# Mutating a helical minibinder against SsrA-binding protein

The starting design was a 93-residue minibinder with two helices at the interface. Its target was SsrA-binding protein from Actinomycetota, which helps tmRNA rescue stalled ribosomes. All structures and binding outcomes described here were computed, and none was measured.

Target sequence: MSEANDRTVATNRRARHAFDLLDTWEAGLVLRGSEVKSLRDAKVQITESFGRPENGEIWLLGLHISPYSMSGGEGMGHDPDRPRKLLLHRAEIRRITERMNLEGLSLIPLRLYFKAGHAKVEIALARGRKLHDKRQALARREADREADRAMARGRRR

Starting design: SLDEEFQALIRIIRILERMKKSLIKVLKKELRILRRLQDENGGEDSKAPEVQKQRKIVKGQQNKIDDVNKIYFKTMLKASDVLQMIEEEIESQ

Folding the sequences together gives this model.
Amino acid sequence: MSEANDRTVATNRRARHAFDLLDTWEAGLVLRGSEVKSLRDAKVQITESFGRPENGEIWLLGLHISPYSMSGGEGMGHDPDRPRKLLLHRAEIRRITERMNLEGLSLIPLRLYFKAGHAKVEIALARGRKLHDKRQALARREADREADRAMARGRRR
Amino acid sequence: SLDEEFQALIRIIRILERMKKSLIKVLKKELRILRRLQDENGGEDSKAPEVQKQRKIVKGQQNKIDDVNKIYFKTMLKASDVLQMIEEEIESQ
């Protein structure tokens, strides 16, 4: 029962409103001990983070993991905003990188969780939504409703 | 007004998308140069001076793209939030 052994730490729900999500992968996340402790306390901000291919690896940028503090220590253990390496198969790295370059796609984390004691992240290829088009469609629907109301008022006369 | 804020965010997104596209084009060019230099100087693991210099150029381009992406994602999320507010306002009428 994999869900009984998995513990979700953070979910990027805002991403679905701003981006169309395509293929997804599970990646490992290279963390320091203090970062793992902070994650277990859900002291993480995932929503503005993104994946970046570089030199045959993929890095997660903009992931904020708050400093772990038990008592007495400021800033001990890690830079909260450091780039963090994703653990993926080489073939997965190549496929993701090619699609990002060919299709102009972004790579964004959807969920950060523990699976069998290891930190994992679900990452997705994503395309920015055409928000302006959605705004225009909304305006057209409102204009159509107003026209229907005006015609209904005219018919009652 | 929410609509004025939304339109301002959309203008910023369009600028950022153009910047990203331009920077990616340059990165692709610099990667092709890097591959050629590697092929001429002993492969992907070459330590030849020309290859090392080109790696720094590629890294510089990647850093510029990273900076634009940070702003782009933040701006996209904000624009999406504002659009949801507009939709809720219309639905409440």

Helix 2 of the binder made most of the contacts. Its Phe73 lay against target Phe19, Phe50, Ser106 and Ile108, with Met76 beside target Ala18 and Phe19, and Leu83 against target Leu131, Lys134 and Arg135. Binder Asp66 and Asp81 formed salt bridges with target Arg52 and Arg14, respectively. From helix 1, Asp3, Phe6 and Ile10 met the target around His132 and Arg135.

Each variant was compared with the baseline, the best design up to that point. Only an advantageous variant passed its mutations on.

## E4A and E91D

The combination of E4A and E91D was predicted to be tolerated, leaving the baseline unchanged. Position 4 made no lasting contact with either side chain. Near the end of helix 2, Asp91 formed salt bridges with target Arg141 and Arg145 that Glu91 had lacked, while binder Ile10 lost target His132. Exposed ion pairs compete with water, which may explain why the new ones brought no clear gain.

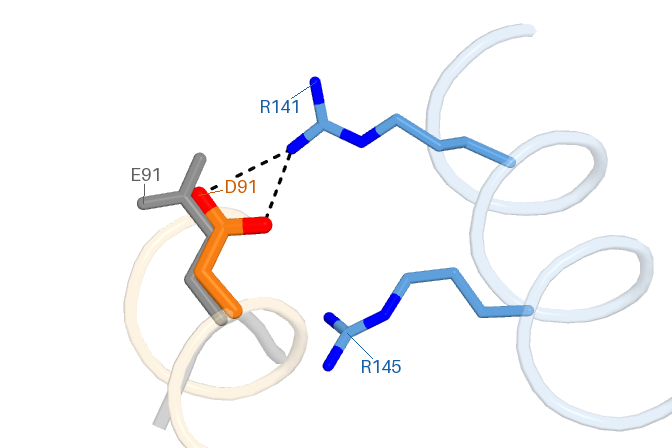
E91D is shown with the old side chain in gray, the new one in orange, and target Arg141 and Arg145 in blue. Here and below, any dashes link polar atoms that lie close in one sampled model; a bond that most other predictions lack is treated as absent in the text.

## K21D and Q62F

Together, K21D and Q62F were predicted to be advantageous, and both entered the baseline. On helix 2, Gln62 had rested against target Arg52, whereas Phe62 lay against target Asn101. Binder Phe73 also gained target Ser49. Position 21, on helix 1, had no persistent partner before or after. The change of neighbors suggested a shift in how the binder sat, but neither mutation could be credited alone.

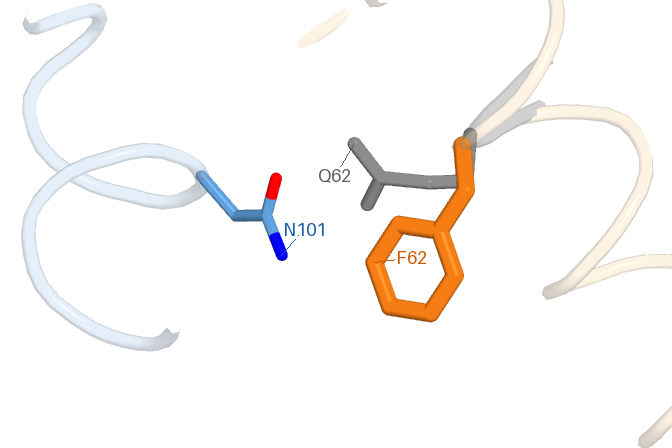
Q62F appears beside target Asn101, with the old binder superimposed on the new pose.

## Q84G

Q84G was predicted to be tolerated and was not kept. Glycine removed the contact between this helix 2 position and target His17. Binder Leu83 took over target Leu138 from Ile90, whose backbone gained a hydrogen bond to target Arg145. The glutamine's contact therefore appeared dispensable.

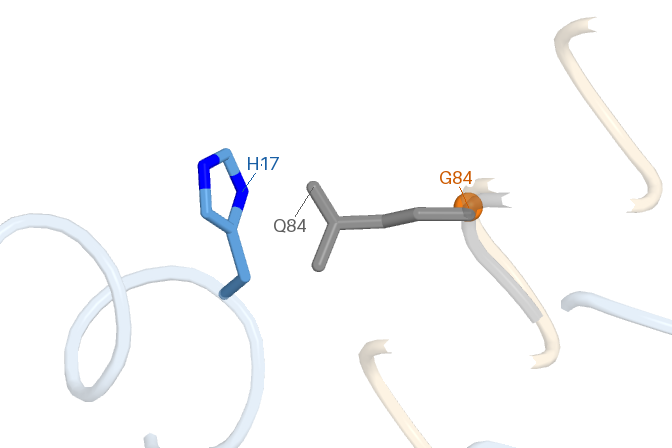
Q84G is shown with target His17.

## K20R and Q84G

Pairing K20R with Q84G was also predicted to be neutral. On helix 1, Arg20 lay against target Gly104 and hydrogen-bonded to its backbone, just as Lys20 had. Both side chains are long hydrogen-bond donors, so either could plausibly serve there. Gly84 again gave up target His17.

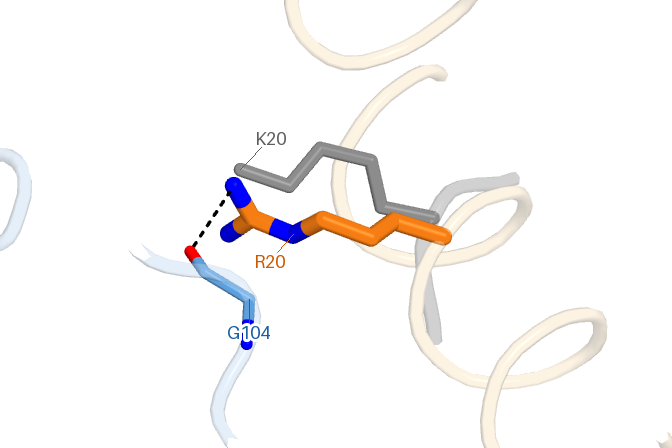
K20R is shown next to target Gly104.

## F62Q and K74M

The variant carrying F62Q and K74M was predicted to be advantageous and became the baseline. The restored Gln62 only grazed target Asn101, where phenylalanine had packed. Midway along helix 2, Lys74 had held no stable contact in the previous baseline, but Met74 settled against target Glu48. Binder Asp67 also gained a salt bridge with target Arg52. Flexible, nonpolar methionine may suit the carbon stem of glutamate, although its effect was not separated from the reversion.

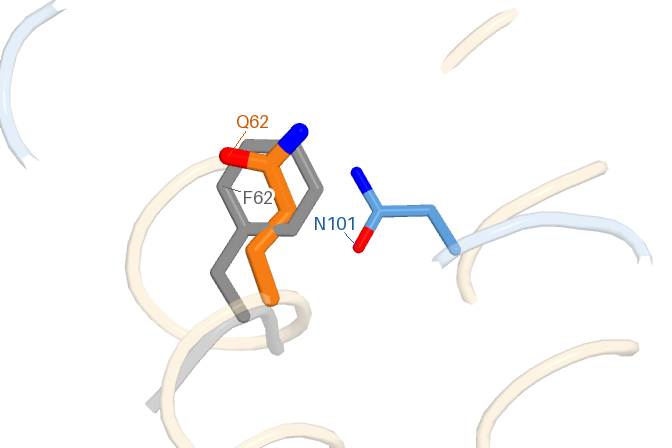
F62Q is shown with target Asn101.

## F73I

On its own, F73I was predicted to be damaging. Phe73, at the center of the interface, had reached target Phe19, Glu48, Ser49, Phe50 and Ile108. Of these, Ile73 retained only Phe50, and several helix 1 contacts disappeared too. A shorter, branched side chain probably could not span this largely hydrophobic patch as the flat ring had, and contacts gained elsewhere did not compensate.

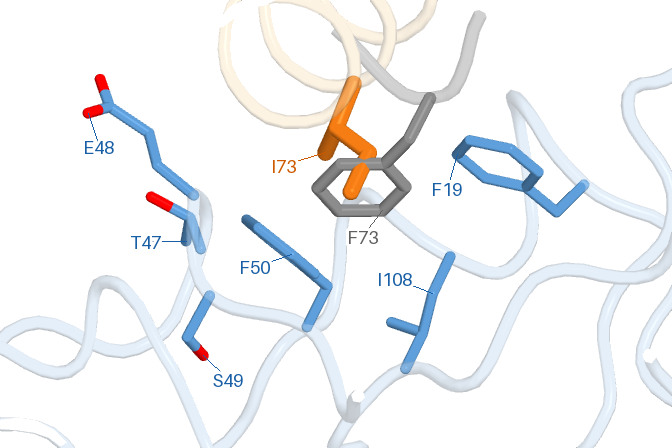
F73I is shown among target Phe19, Thr47, Glu48, Ser49, Phe50 and Ile108.

## K20P and L83N

K20P with L83N was predicted to be severely damaging. Pro20 lost the hydrogen bond to target Gly104. Leu83 had nestled against target Leu131, Lys134 and Arg135, whereas Asn83 merely brushed Arg135. Proline may have disturbed helix 1, and polar asparagine may have been a poor match for the nonpolar surface leucine had covered. Either or both could account for the loss.

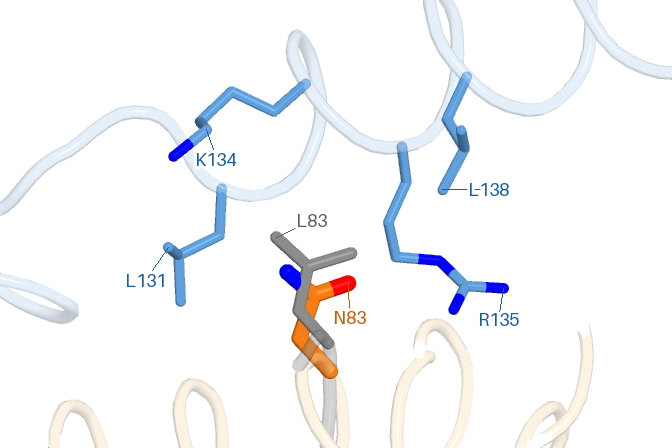
L83N is shown with target Leu131, Lys134, Arg135 and Leu138.

## R14E and F73S

The binder mutations R14E and F73S were predicted to be damaging in combination. On helix 1, Glu14 lost the hydrogen bond that arginine had made to target His132. Ser73 traded the ring's broad packing for a hydrogen bond to target Ser106. Given the F73I result, losing the ring was the likelier cause, though the charge reversal may have contributed.

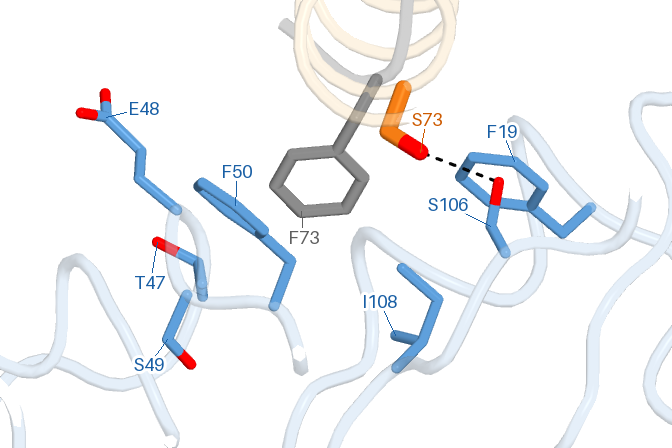
F73S is shown with nearby target residues, including Phe19, Phe50, Ser106 and Ile108.

## L77I

The single mutation L77I was predicted to be damaging. One turn beyond Phe73, Leu77 had lain against target Arg14 and Glu48. Ile77 kept the arginine contact but exchanged Glu48 for target Phe19, and the binder's own Arg14 lost its bond to target His132. Because the two side chains are isomers, shape probably mattered here: isoleucine branches closer to the backbone.

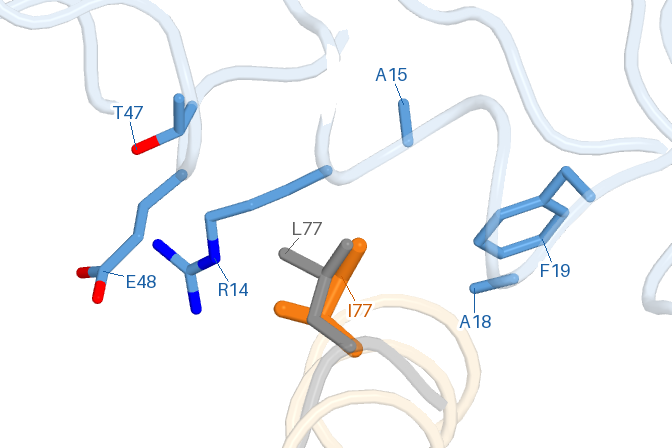
L77I is shown among target Arg14, Ala15, Ala18, Phe19, Thr47 and Glu48.

## D3E and L83I

D3E and L83I were predicted to be tolerated as a pair, so the baseline stood. Glu3 preserved the salt bridge with target Arg135. Ile83 stayed against target Lys134 and Arg135 while exchanging Leu131 for Leu138, and helix 1 lost some contact with target His132. Position 83 thus seemed less particular about hydrophobic shape than position 77.

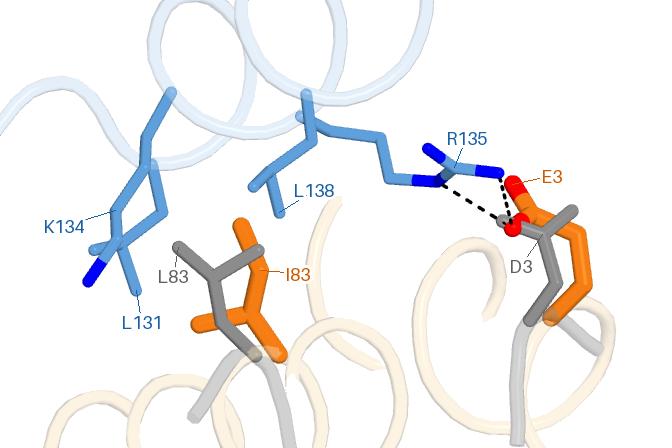
The L83I and D3E variant is shown with target Leu131, Lys134, Arg135 and Leu138.

## R14S and D66P

Introducing R14S and D66P into the binder was predicted to be neutral. Ser14 lost the hydrogen bond to target His132, while Pro66, like the aspartate before it, leaned on target Arg52. Binder Ile10 and Ile65 gained target Leu131 and Asn101, respectively. Proline usually strains a helix, and the contacts did not clearly explain why it was accepted here.

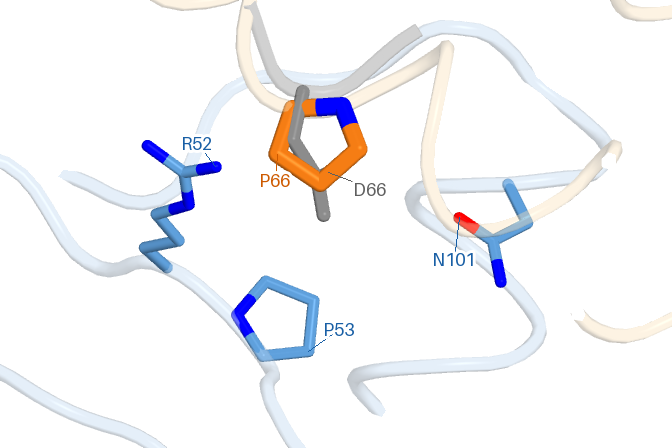
D66P is shown with target Arg52, Pro53 and Asn101.

## Q84N and I90N

Q84N and I90N, both late in helix 2, were predicted to be tolerated. Asn84 only skimmed target His17 and Lys134, and Asn90 replaced packing against target Glu142 with glancing contacts to Leu138 and Arg145. The original packing at these peripheral positions apparently contributed little.

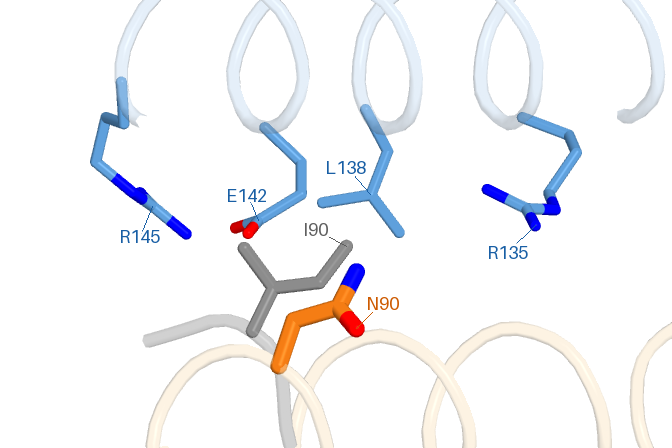
I90N is shown with target Arg135, Leu138, Glu142 and Arg145.

## F73L and E87P

The variant with F73L and E87P was predicted to be strongly damaging. Leu73 kept target Phe19, Phe50 and Ile108 but no longer reached Glu48 or Ser49. Pro87 lost both the salt bridge with target Lys134 and the contact with Leu138, and binder Asp67 parted from target Arg52. Reduced central packing and a proline in helix 2 may have compounded each other, but their shares were unresolved.

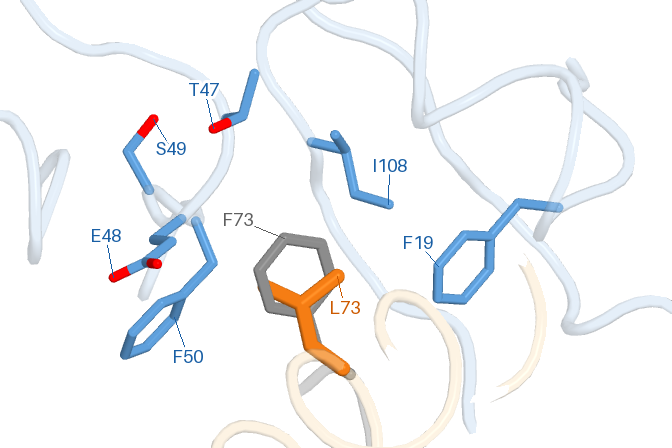
F73L is shown among target Phe19, Thr47, Glu48, Ser49, Phe50 and Ile108.

## D66Q

D66Q was predicted to be advantageous and joined the baseline. Asp66 had touched only target Arg52. Gln66 kept that contact, extended to target Pro53 and hydrogen-bonded to target Asn101. Binder Lys59 gained a hydrogen bond to target Asn55, although helix 1 lost some contact with target Gly104 and His132. The benefit belonged to this mutation alone, plausibly because the longer, neutral amide could bridge two parts of the target surface.

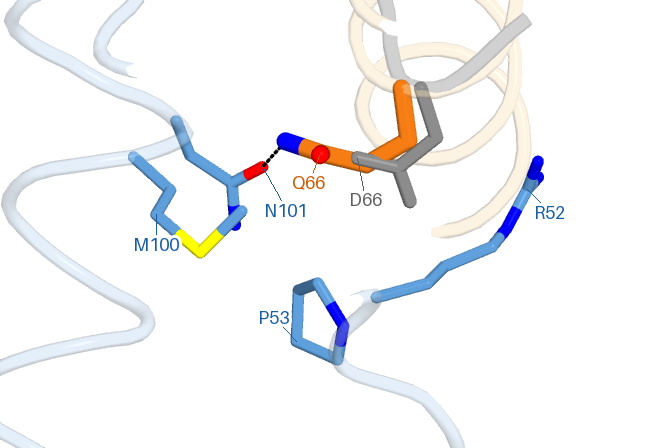
D66Q is shown with target Arg52, Pro53, Met100 and Asn101.

## A79R

A79R was predicted to be tolerated and was not retained. On helix 2, Ala79 had scarcely reached target Leu131. Arg79 pressed against it and hydrogen-bonded to the backbone of target Arg129. However, binder Asp3 lost its salt bridge with target Arg135, and Phe6 lost target His132 and Arg135, so gains and losses may have canceled.

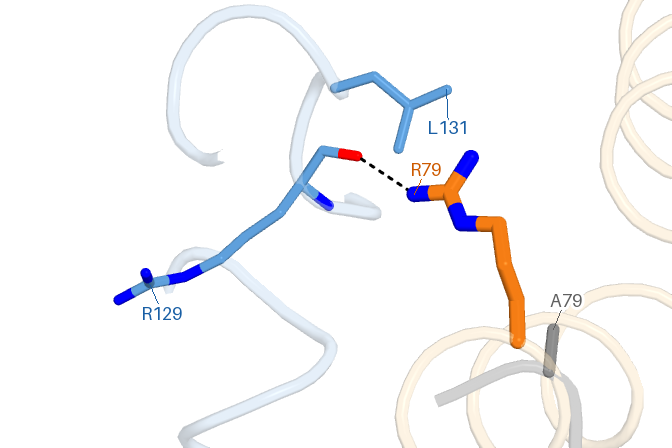
A79R is shown beside target Arg129 and Leu131.

## F6L and I10L

The helix 1 mutations F6L and I10L were predicted to be neutral. Leu6 kept target Arg135 but lost Leu131 and His132, while Leu10 maintained isoleucine's contact with target His132. Binder Glu87 gained a salt bridge with target Arg141. The ring at position 6 seemed more replaceable than the one at position 73.

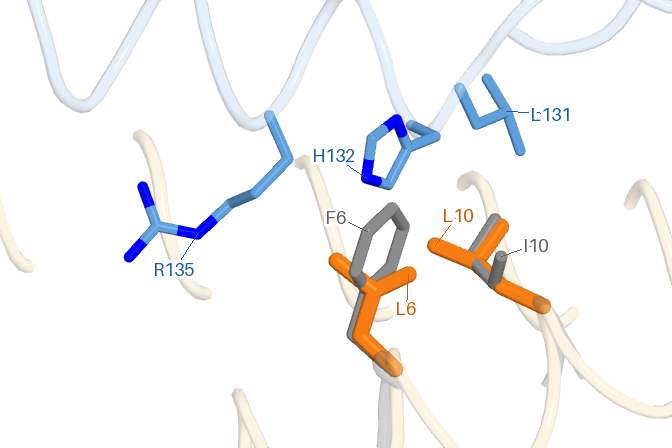
F6L and I10L are shown with target Leu131, His132 and Arg135.

## K28R

K28R was predicted to be tolerated, and the baseline remained in place. On helix 1, Arg28 kept lysine's packing against target Leu102 and added a hydrogen bond to its backbone. That bond may simply have replaced one to water.

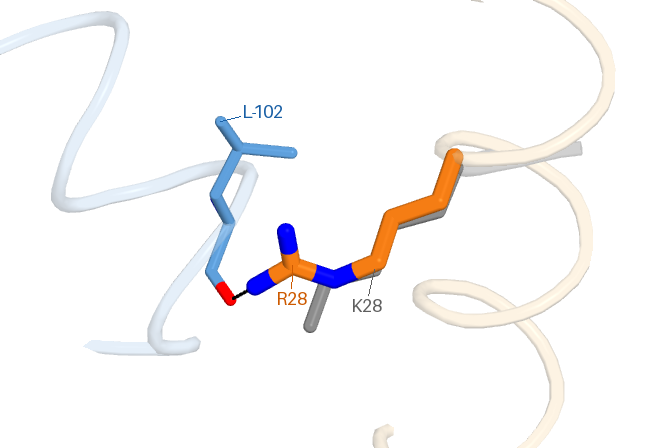
K28R is shown next to target Leu102.

## The resulting design: K21D, D66Q and K74M

The best design was the baseline established by D66Q. It also carried K21D and K74M, with position 62 back to glutamine. Its predicted binding was far better than that of the starting design, and its interface was modeled with confidence.

Final design: SLDEEFQALIRIIRILERMKDSLIKVLKKELRILRRLQDENGGEDSKAPEVQKQRKIVKGQQNKIQDVNKIYFMTMLKASDVLQMIEEEIESQ

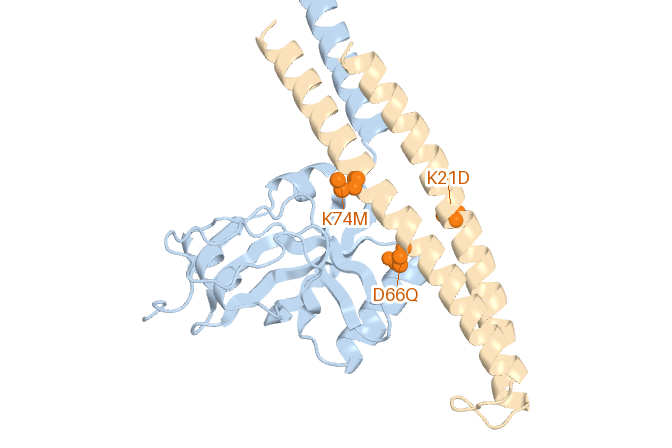
The final complex is shown with the target in pale blue, the binder in pale orange, and side chains that differ from the start as orange spheres.

## What this target wants from a binder

The predictions favored a hydrophobic face on helix 2: phenylalanine at 73 to span target Phe19, Phe50 and Ile108, leucine at 77 against target Arg14 and Glu48, and leucine or isoleucine at 83 beside target Lys134 and Arg135. Binder Met76 also packed broadly but was never varied. Around this core, they favored glutamine at 66 to link target Arg52, Pro53 and Asn101. Binder Met74 and Asp21 were supported only in combination with other mutations.

The changes to avoid were replacing Phe73 with smaller side chains and putting isoleucine at 77. Asparagine at 83 and proline at 20 or 87 were suspect from paired mutations, although proline at 66 was tolerated. Extra salt bridges or hydrogen bonds from binder positions 28, 79 and 91 brought no clear predicted benefit.